# Reshaping a nanobody against a Helicobacter RQC factor

The target was the RQC P-site tRNA stabilizing factor from Helicobacter. Its binding site spanned a helix and the neighboring strands and loops, mixing hydrophobic patches with charged side chains and exposed backbone.

Target sequence: MRVDKFINTANIVKKRSLAQDMCESGVVFVNGSVVKSSRNVKIGDVIELKYLNGTKRYRVLEIPILKSIPKSQSQRYAIEI

Starting nanobody sequence: QVQLQESGGGLVQPGGSLRLSCAASGYPISNAYMNWVRQAPGEGREWVSGIFPGNGATYYADSVKGRFTIARDNVKNTLYLLMDSLKSDDTAVYYCARIDVDYESGTLRKYWGQGTQVTVSS

Computed backbone of the complex, before any changes:
């Protein structure tokens, strides 16, 4: 699954368009490297999002099959570390 | 008010070097995520490099790693891009950019300069 879709589907980033813009702006990192929106993520990957007030880090736990998931299920797919 | 003014572009031969400058006003650039973004003719904008606030960690697109160096001068409030081993594919308008991502509001804001043209011709 593309990183832009994953962070949106797992409810880390509210809009898919914002997730894409973040990737294209060099603020999305996978395993310590800046990535384009098309980068595929794997179980065990560490995603970093560089915000104004700090970095938020997430571990990928599961790749969603559904195109959307309830917010209550977000922790099944990614956990903040 | 955030204002960014790029300079230092020009015509250069393949394999040549060039230094771009970006004078910033309205805020200390050490407090912001400062970037270089380029746009080749007929293409979308491509992120080139960034330097993070505070510790000054630097990051590069794969297409420029080992050839370009981003730097900042906090006294002059100026961002630099040192470009070495230039190729024709590096021909573009280069923009200095501040990129702000706010977690609480879920917004991304970009502040751009006017751009400076770099032309690499054989």
């Amino acid at each position: 699954m593309r990183v832009d879709k994953f962070i949106n589907t797992a409810n880390i980033v509210k809009k898919r368009s914002l997730a894409q813009d973040m990737c294209e702006s060099g603020v999305v990192f996978v395993n310590g490297s800046v990535v384009k929106s098309s980068r595929n993520v794997k179980i065990g990957d560490v995603i970093e999002l560089k915000y104004l007030n700090g970095t938020k880090r997430y571990r990928v736990l599961e790749i969603p099959i559904l195109k959307s998931i309830p917010k209550s299920q977000s922790q099944r797919y990614a956990i903040e570390i | 008010q955030v204002q960014l003014q790029e300079s230092g572009g020009g015509l250069v031969q393949p394999g040549g070097s060039l230094r771009l400058s970006c004078a910033a006003s309205g805020y200390p650039i050490s407090n912001a995520y400062m970037n270089w973004v380029r746009q080749a003719p007929g293409e979308g904008r491509e992120w080139v490099s960034g330097i993070f606030p505070g510790n000054g960690a630097t990051y590069y697109a794969d297409s420029v790693k080992g050839r370009f160096t981003i730097a900042r001068d906090n006294v002059k409030n100026t961002l630099y891009l040192l470009m070495d081993s230039l190729k024709s594919d590096d021909t573009a308008v280069y923009y200095c950019a501040r990129i702000d991502v706010d977690y609480e509001s879920g917004t991304l804001r970009k502040y751009w300069g006017q751009g400076t043209q770099v032309t690499v011709s054989s």

All structures and binding effects described here were computed rather than measured. Residues are numbered sequentially along each chain, not by an antibody convention.

In the starting model, the binder's third complementarity-determining region (CDR3) supplied much of the interface. Its Val101 lay against target Met22, Val27 and Tyr51 and formed a backbone hydrogen bond with target Leu52. Binder Tyr103 rested on the target's strands, while binder Ile99, Leu108 and Lys110 met the helix. Tyr33 in CDR1 and Trp47 in the framework gathered around target Gly26, and Phe52 and Tyr59 in CDR2 covered target Phe29.

Each variant was made from the best design so far, called the template, and compared with it.

## 1. L108N

The CDR3 swap L108N ranked about the same as the starting design and was not kept. Leucine had rested against Leu18, Asp21 and Met22 of the target helix, whereas asparagine hydrogen-bonded to Asp21 and Ser25. On this partly polar surface, the new bonds may have compensated for the lost packing.

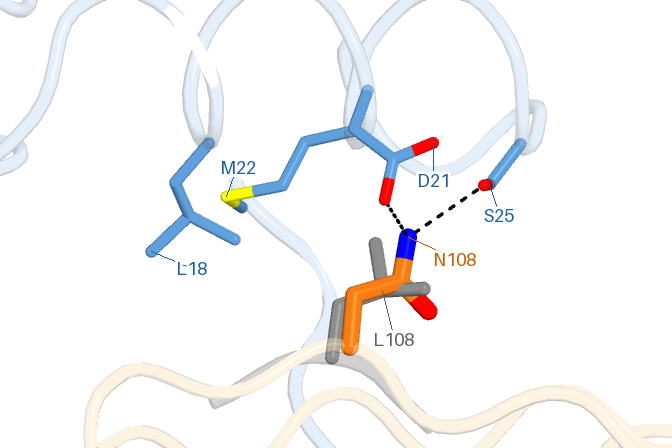
L108N beside target Leu18, Asp21, Met22 and Ser25, with the old side chain in gray, the new one in orange and target residues in blue. Here and below, any dashes link polar atoms that lie close in one sampled model; the text counts only contacts that most of the models share.

## 2. D102S

With D102S in CDR3, the modelled interface improved. Aspartate had only grazed target Tyr51, and serine made similarly faint contact with Tyr51 and Leu52. These contacts did not explain the gain, although a small, neutral side chain may have suited the loop better. This variant became the template.

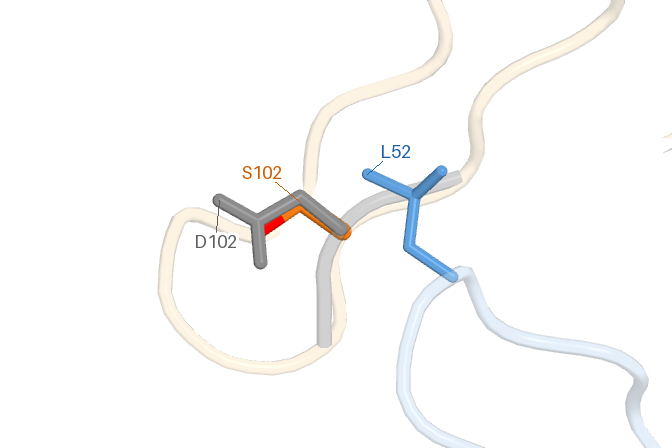
D102S near target Leu52.

## 3. D100T and G106V

Combining D100T and G106V in CDR3 gave a far poorer predicted binder. Asp100 had leaned on target Leu52, but threonine made no lasting contact. At binder position 106, valine settled against target Leu18, which glycine had hardly reached. The lost contact or the loss of glycine's flexibility could have been responsible, but the effects could not be separated. Both swaps were discarded.

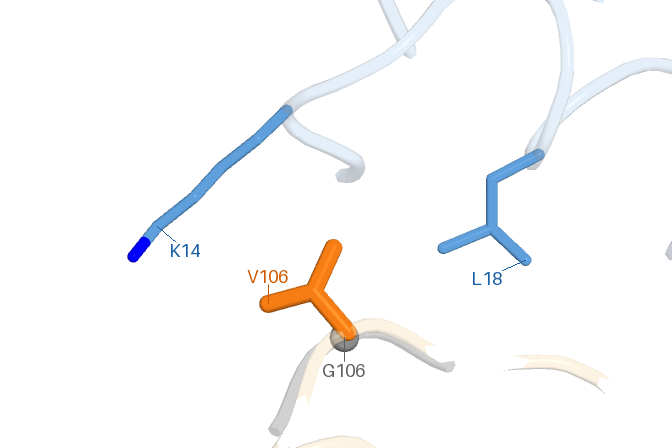
G106V with target Lys14 and Leu18.

## 4. Y103R

Y103R, also in CDR3, was predicted to weaken binding. Like tyrosine, arginine lay against target Tyr51 and Lys56, but it brought a positive charge close to that of the lysine. Repulsion was therefore a plausible cause, and the template kept Tyr103.

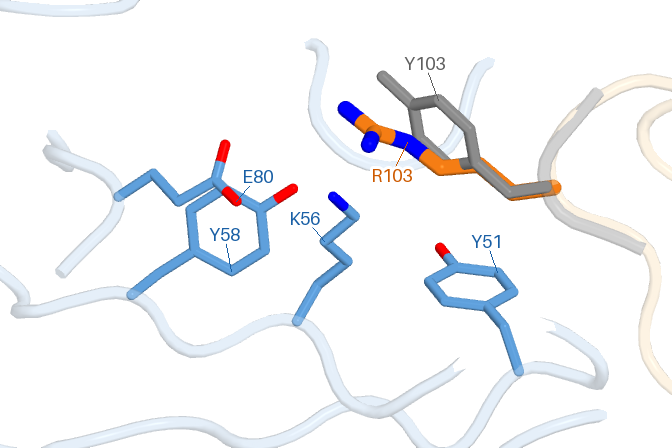
Y103R among target Tyr51, Lys56, Tyr58 and Glu80.

## 5. L108I

The variant carrying L108I ranked better and became the template. In this CDR3 position, isoleucine retained leucine's contacts with target Leu18 and Asp21 but gave up Met22, so added contacts could not account for the result. Isoleucine branches closer to the backbone, which may have favored a loop shape suited to the helix.

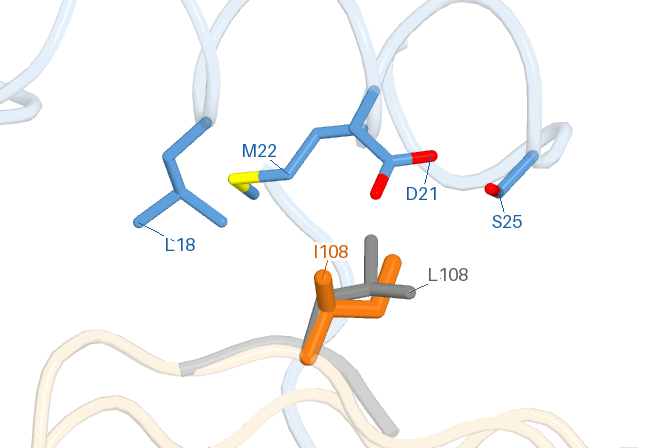
L108I against target Leu18, Asp21, Met22 and Ser25.

## 6. N35Q

After the CDR1 swap N35Q, the modelled interaction got weaker. Asparagine had scarcely met target Ser25, while the longer glutamine hydrogen-bonded to its backbone. However, binder Tyr33 lost its own bond to that backbone, and binder Ile99 shifted from target Ser25 to Val27. Binder Tyr59 gained a bond to the target's Gly26 backbone and contact with Val34. The rearrangement apparently cost more than the new contacts returned, and the swap was dropped.

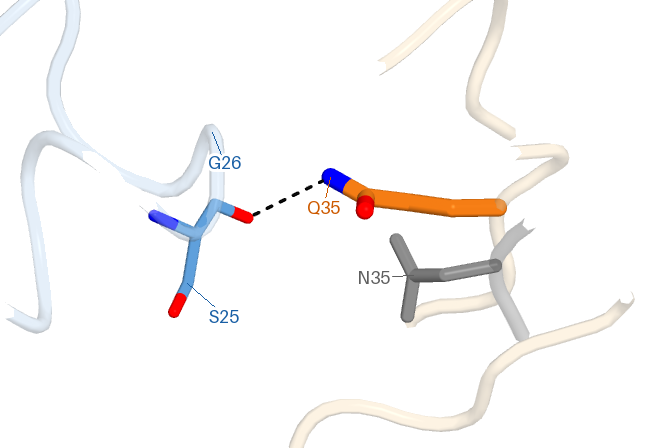
N35Q next to target Ser25 and Gly26.

## 7. K110Y

K110Y in CDR3 left predicted binding essentially unchanged. Lysine had formed a salt bridge with target Asp21 and a hydrogen bond with Ser25, and tyrosine kept only the latter. The salt bridge may have been worth little, as is common for charge pairs exposed to water. Lys110 stayed in the template.

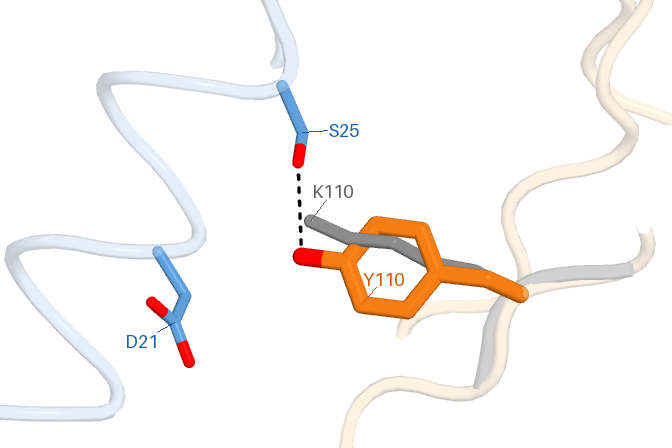
K110Y facing target Asp21 and Ser25.

## 8. Y103W and T107I

The modelled interface deteriorated sharply with the CDR3 pair Y103W and T107I. Tryptophan preserved tyrosine's contacts with target Tyr51 and Lys56, while isoleucine lost threonine's light touch on target Leu18. Binder Ile108 also gained contact with target Met22. Such modest changes did not explain so large a decline, and neither swap could be blamed alone. Neither was retained.

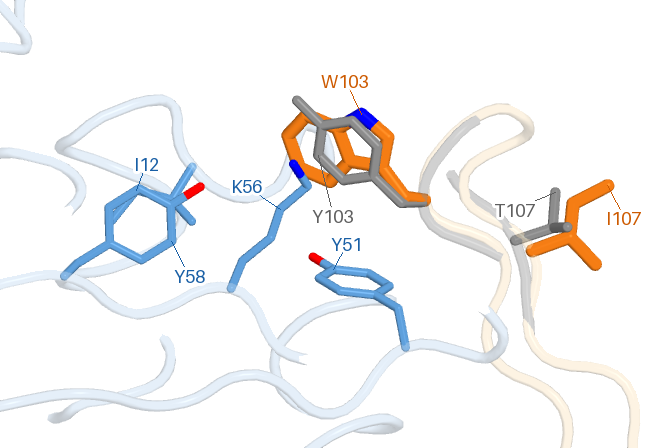
Y103W and T107I with target Ile12, Tyr51, Lys56 and Tyr58.

## 9. G106Q

G106Q in CDR3 was predicted to strengthen binding. Glycine had merely brushed target Leu18. Glutamine lay against both Lys14 and Leu18 and hydrogen-bonded to the backbone of Lys14, in a target loop. Its length and polar tip seemed to suit a spot offering both a packing surface and an available backbone group. Gln106 joined Ser102 and Ile108 in the template.

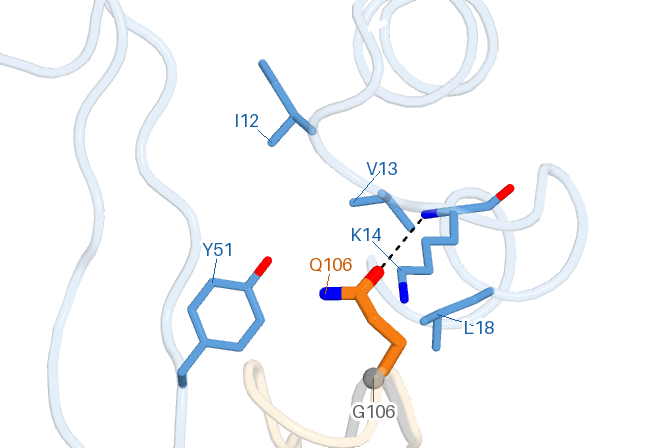
G106Q amid target Ile12, Val13, Lys14, Leu18 and Tyr51.

## 10. Y103E

The CDR3 variant Y103E ranked level with the template and did not replace it. Glutamate maintained contact with target Tyr51 and Lys56 and added a salt bridge to the lysine, while binder Tyr33 gained packing against target Gly26. The attraction may have been offset by the loss of the aromatic ring or the cost of drawing water away from the charges.

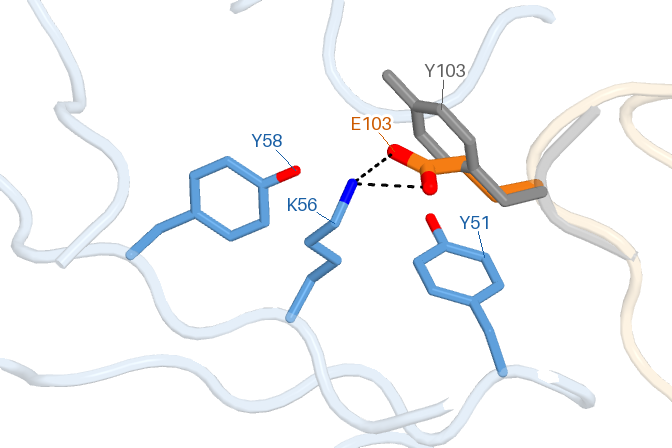
Y103E beside target Tyr51, Lys56 and Tyr58.

## 11. V101W and Y103W

Together, V101W and Y103W in CDR3 ranked far worse and were rejected. Trp101 still met target Met22, Val27 and Tyr51, but valine's backbone bond with Leu52 gave way to a bond to the Lys50 backbone. Binder Trp103 touched target Leu49 and Lys56 rather than Tyr51 and Lys56.

Elsewhere, binder Phe52 and Asp100 lost contact with target Phe29 and Leu52, respectively, while binder Pro53 reached target Leu52 and binder Tyr59 reached target Lys50. This spread of changes suggested that the added bulk had displaced the loops, though each swap's share was unknown.

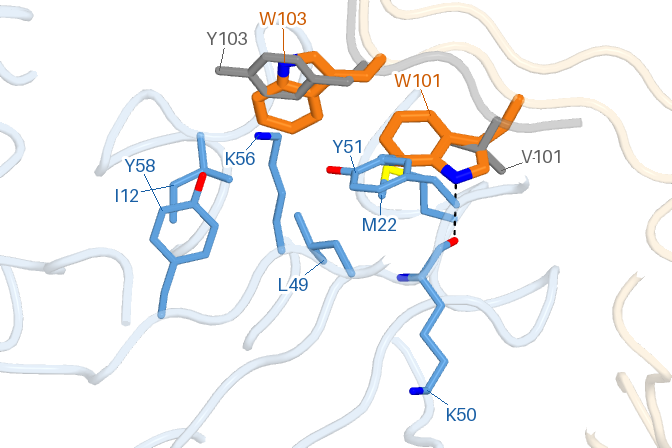
V101W and Y103W with target residues including Met22, Leu49, Lys50, Tyr51 and Lys56.

## 12. T107S

T107S made no appreciable difference to the ranking. Threonine and serine both only skimmed target Leu18, so the methyl group removed from this CDR3 residue probably contributed little. The template was unchanged.

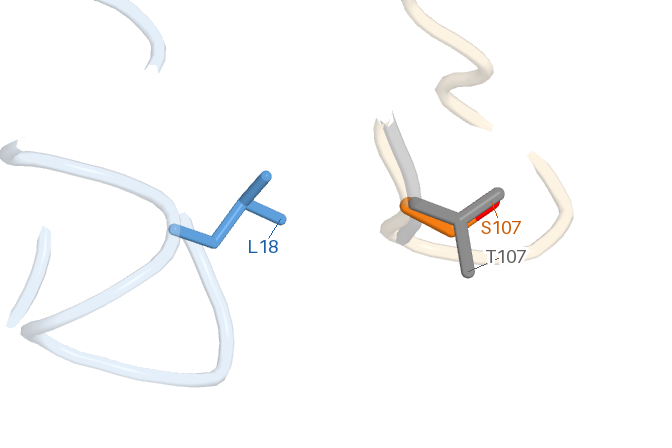
T107S near target Leu18.

## 13. Y59W

The CDR2 swap Y59W produced a comparable predicted binder. Tryptophan rested on target Phe29 just as tyrosine had, and its larger ring system found no new partner. Either aromatic residue appeared adequate for this patch, and binder Tyr59 remained.

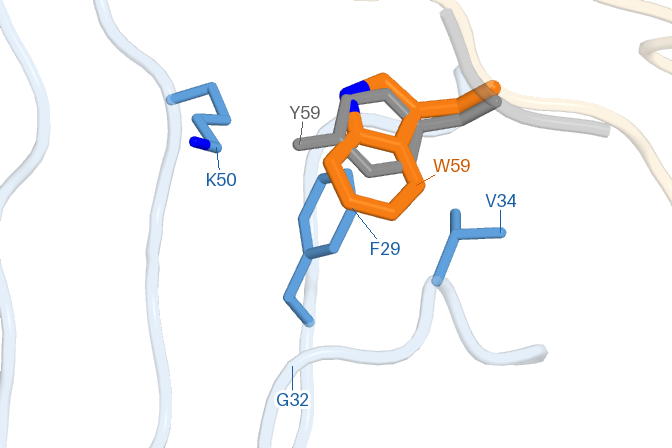
Y59W with target Phe29, Gly32, Val34 and Lys50.

## 14. Q106I

With Q106I in CDR3, the modelled interaction became weaker. Isoleucine still touched target Lys14 but lost glutamine's hydrogen bond to that residue's backbone, along with the contact with Leu18. A shorter, nonpolar side chain apparently could not do the same work, so the template kept glutamine.

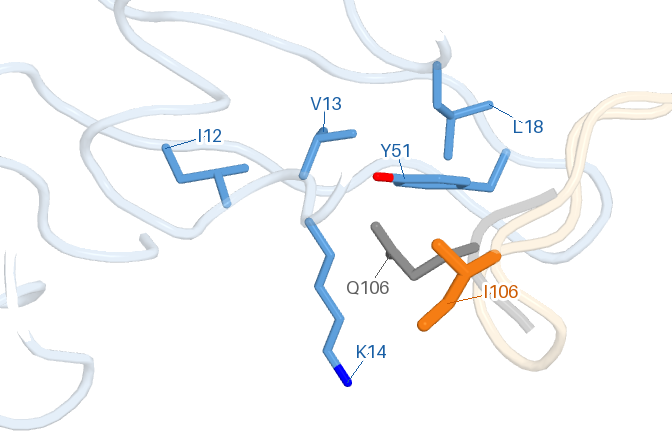
Q106I among target Ile12, Val13, Lys14, Leu18 and Tyr51.

## 15. T107A

Predicted binding held steady with T107A, which was not adopted. Alanine, like threonine, made only marginal contact with target Leu18. Taken with the serine variant, this suggested that the hydroxyl group at this CDR3 position was as dispensable as the methyl.

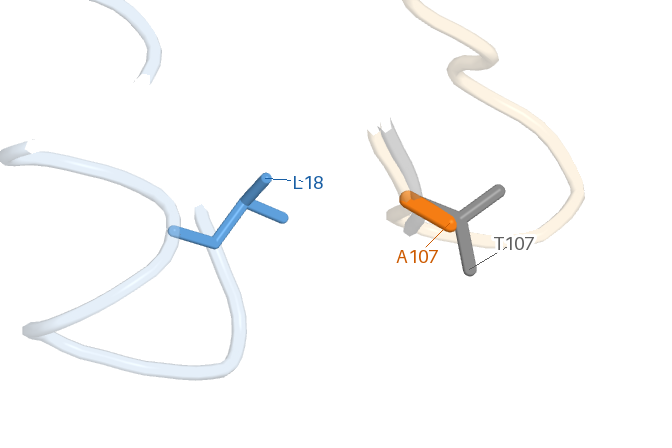
T107A beside target Leu18.

## 16. V101F

The single CDR3 swap V101F was predicted to weaken binding greatly. Phenylalanine kept the backbone bond with target Leu52 and the contacts with Met22 and Tyr51, but lost Val27. Binder Asp100 also parted from target Leu52, while binder Tyr59 gained contact with target Lys50. Both shifts had appeared in the variant containing Trp101, suggesting that a large ring fitted poorly in the space valine occupied. Valine was retained.

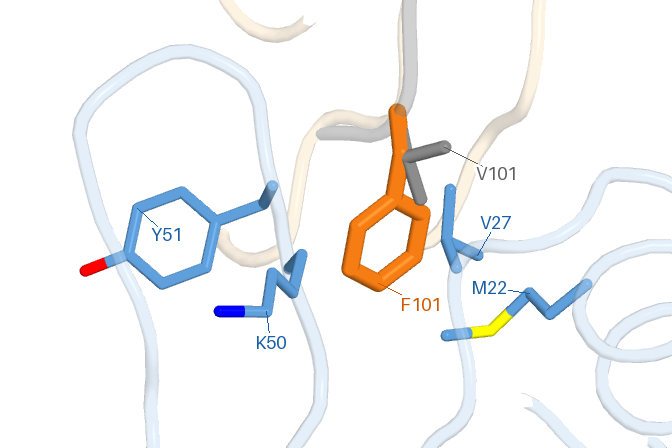
V101F against target Met22, Val27, Lys50 and Tyr51.

## 17. Q106F

Q106F in CDR3 ranked worse and was set aside. Phenylalanine behaved like isoleucine, lying against target Lys14 without the backbone hydrogen bond or the Leu18 contact. Since a larger hydrophobic group also fell short, glutamine's advantage probably lay in its flexible reach and amide tip.

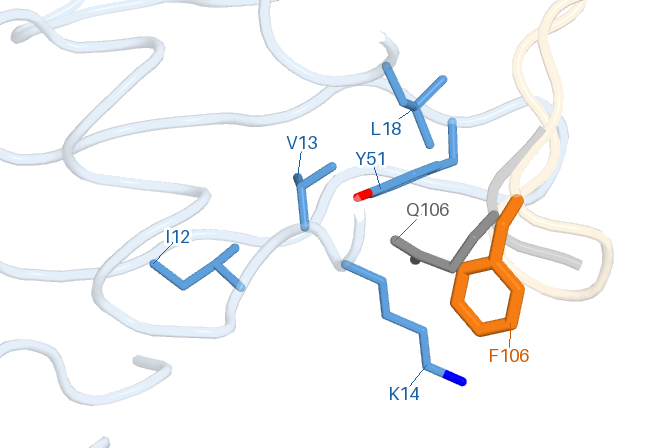
Q106F with target Ile12, Val13, Lys14, Leu18 and Tyr51.

## 18. T58A and Y103E

Pairing T58A in CDR2 with Y103E in CDR3 gave a better predicted binder, and both swaps were kept. Neither threonine nor alanine at binder position 58 made persistent contact with the target. Glu103 again preserved tyrosine's contacts with target Tyr51 and Lys56 and added the salt bridge to Lys56. Binder Phe52 gained contact with target Val27, while binder Lys110 lost its hydrogen bond to target Ser25.

Y103E alone had made no difference on the same template, so T58A seemed to contribute, either independently or together with glutamate. The contacts did not reveal how.

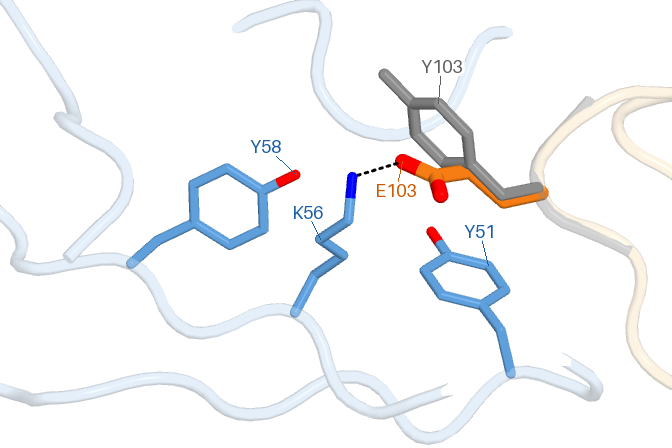
Y103E next to target Tyr51, Lys56 and Tyr58.

## The final design and what the target favored

The best design carried T58A, D102S, Y103E, G106Q and L108I. It ranked far better than the starting nanobody, and its interface was predicted with confidence.

Final sequence: QVQLQESGGGLVQPGGSLRLSCAASGYPISNAYMNWVRQAPGEGREWVSGIFPGNGAAYYADSVKGRFTIARDNVKNTLYLLMDSLKSDDTAVYYCARIDVSEESQTIRKYWGQGTQVTVSS

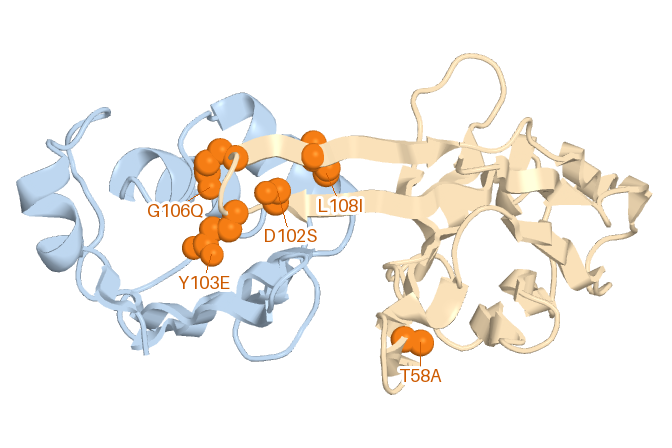
The whole final complex, with the target in pale blue, the binder in pale orange and the side chains that differ from the start as orange spheres.

The predictions favored a compact hydrophobic residue at binder position 101, where valine fitted against target Met22, Val27 and Tyr51 and paired its backbone with Leu52. Aromatic binder residues supported this center, with Tyr33 and Trp47 around target Ser25 and Gly26, and Phe52 and Tyr59 on target Phe29. Of those aromatics, only Tyr59 was varied, and tryptophan offered no advantage.

Along CDR3, the models preferred serine to aspartate at 102, isoleucine at 108, and a long polar side chain at 106, where glutamine reached the backbone of target Lys14. Binder position 103 accepted tyrosine or glutamate opposite target Lys56, with glutamate ranking better when accompanied by binder Ala58. Position 107 tolerated smaller residues, and position 110 tolerated tyrosine.

The predictions disfavored a large ring at binder position 101, a positive charge at 103, hydrophobic replacements for Gln106 and the lengthening of Asn35 to glutamine. Thr100, Trp103 and Ile107 also warranted caution, though they appeared only in paired swaps. Overall, the models favored side chains that reached nearby polar groups while leaving the fit around binder Val101 undisturbed.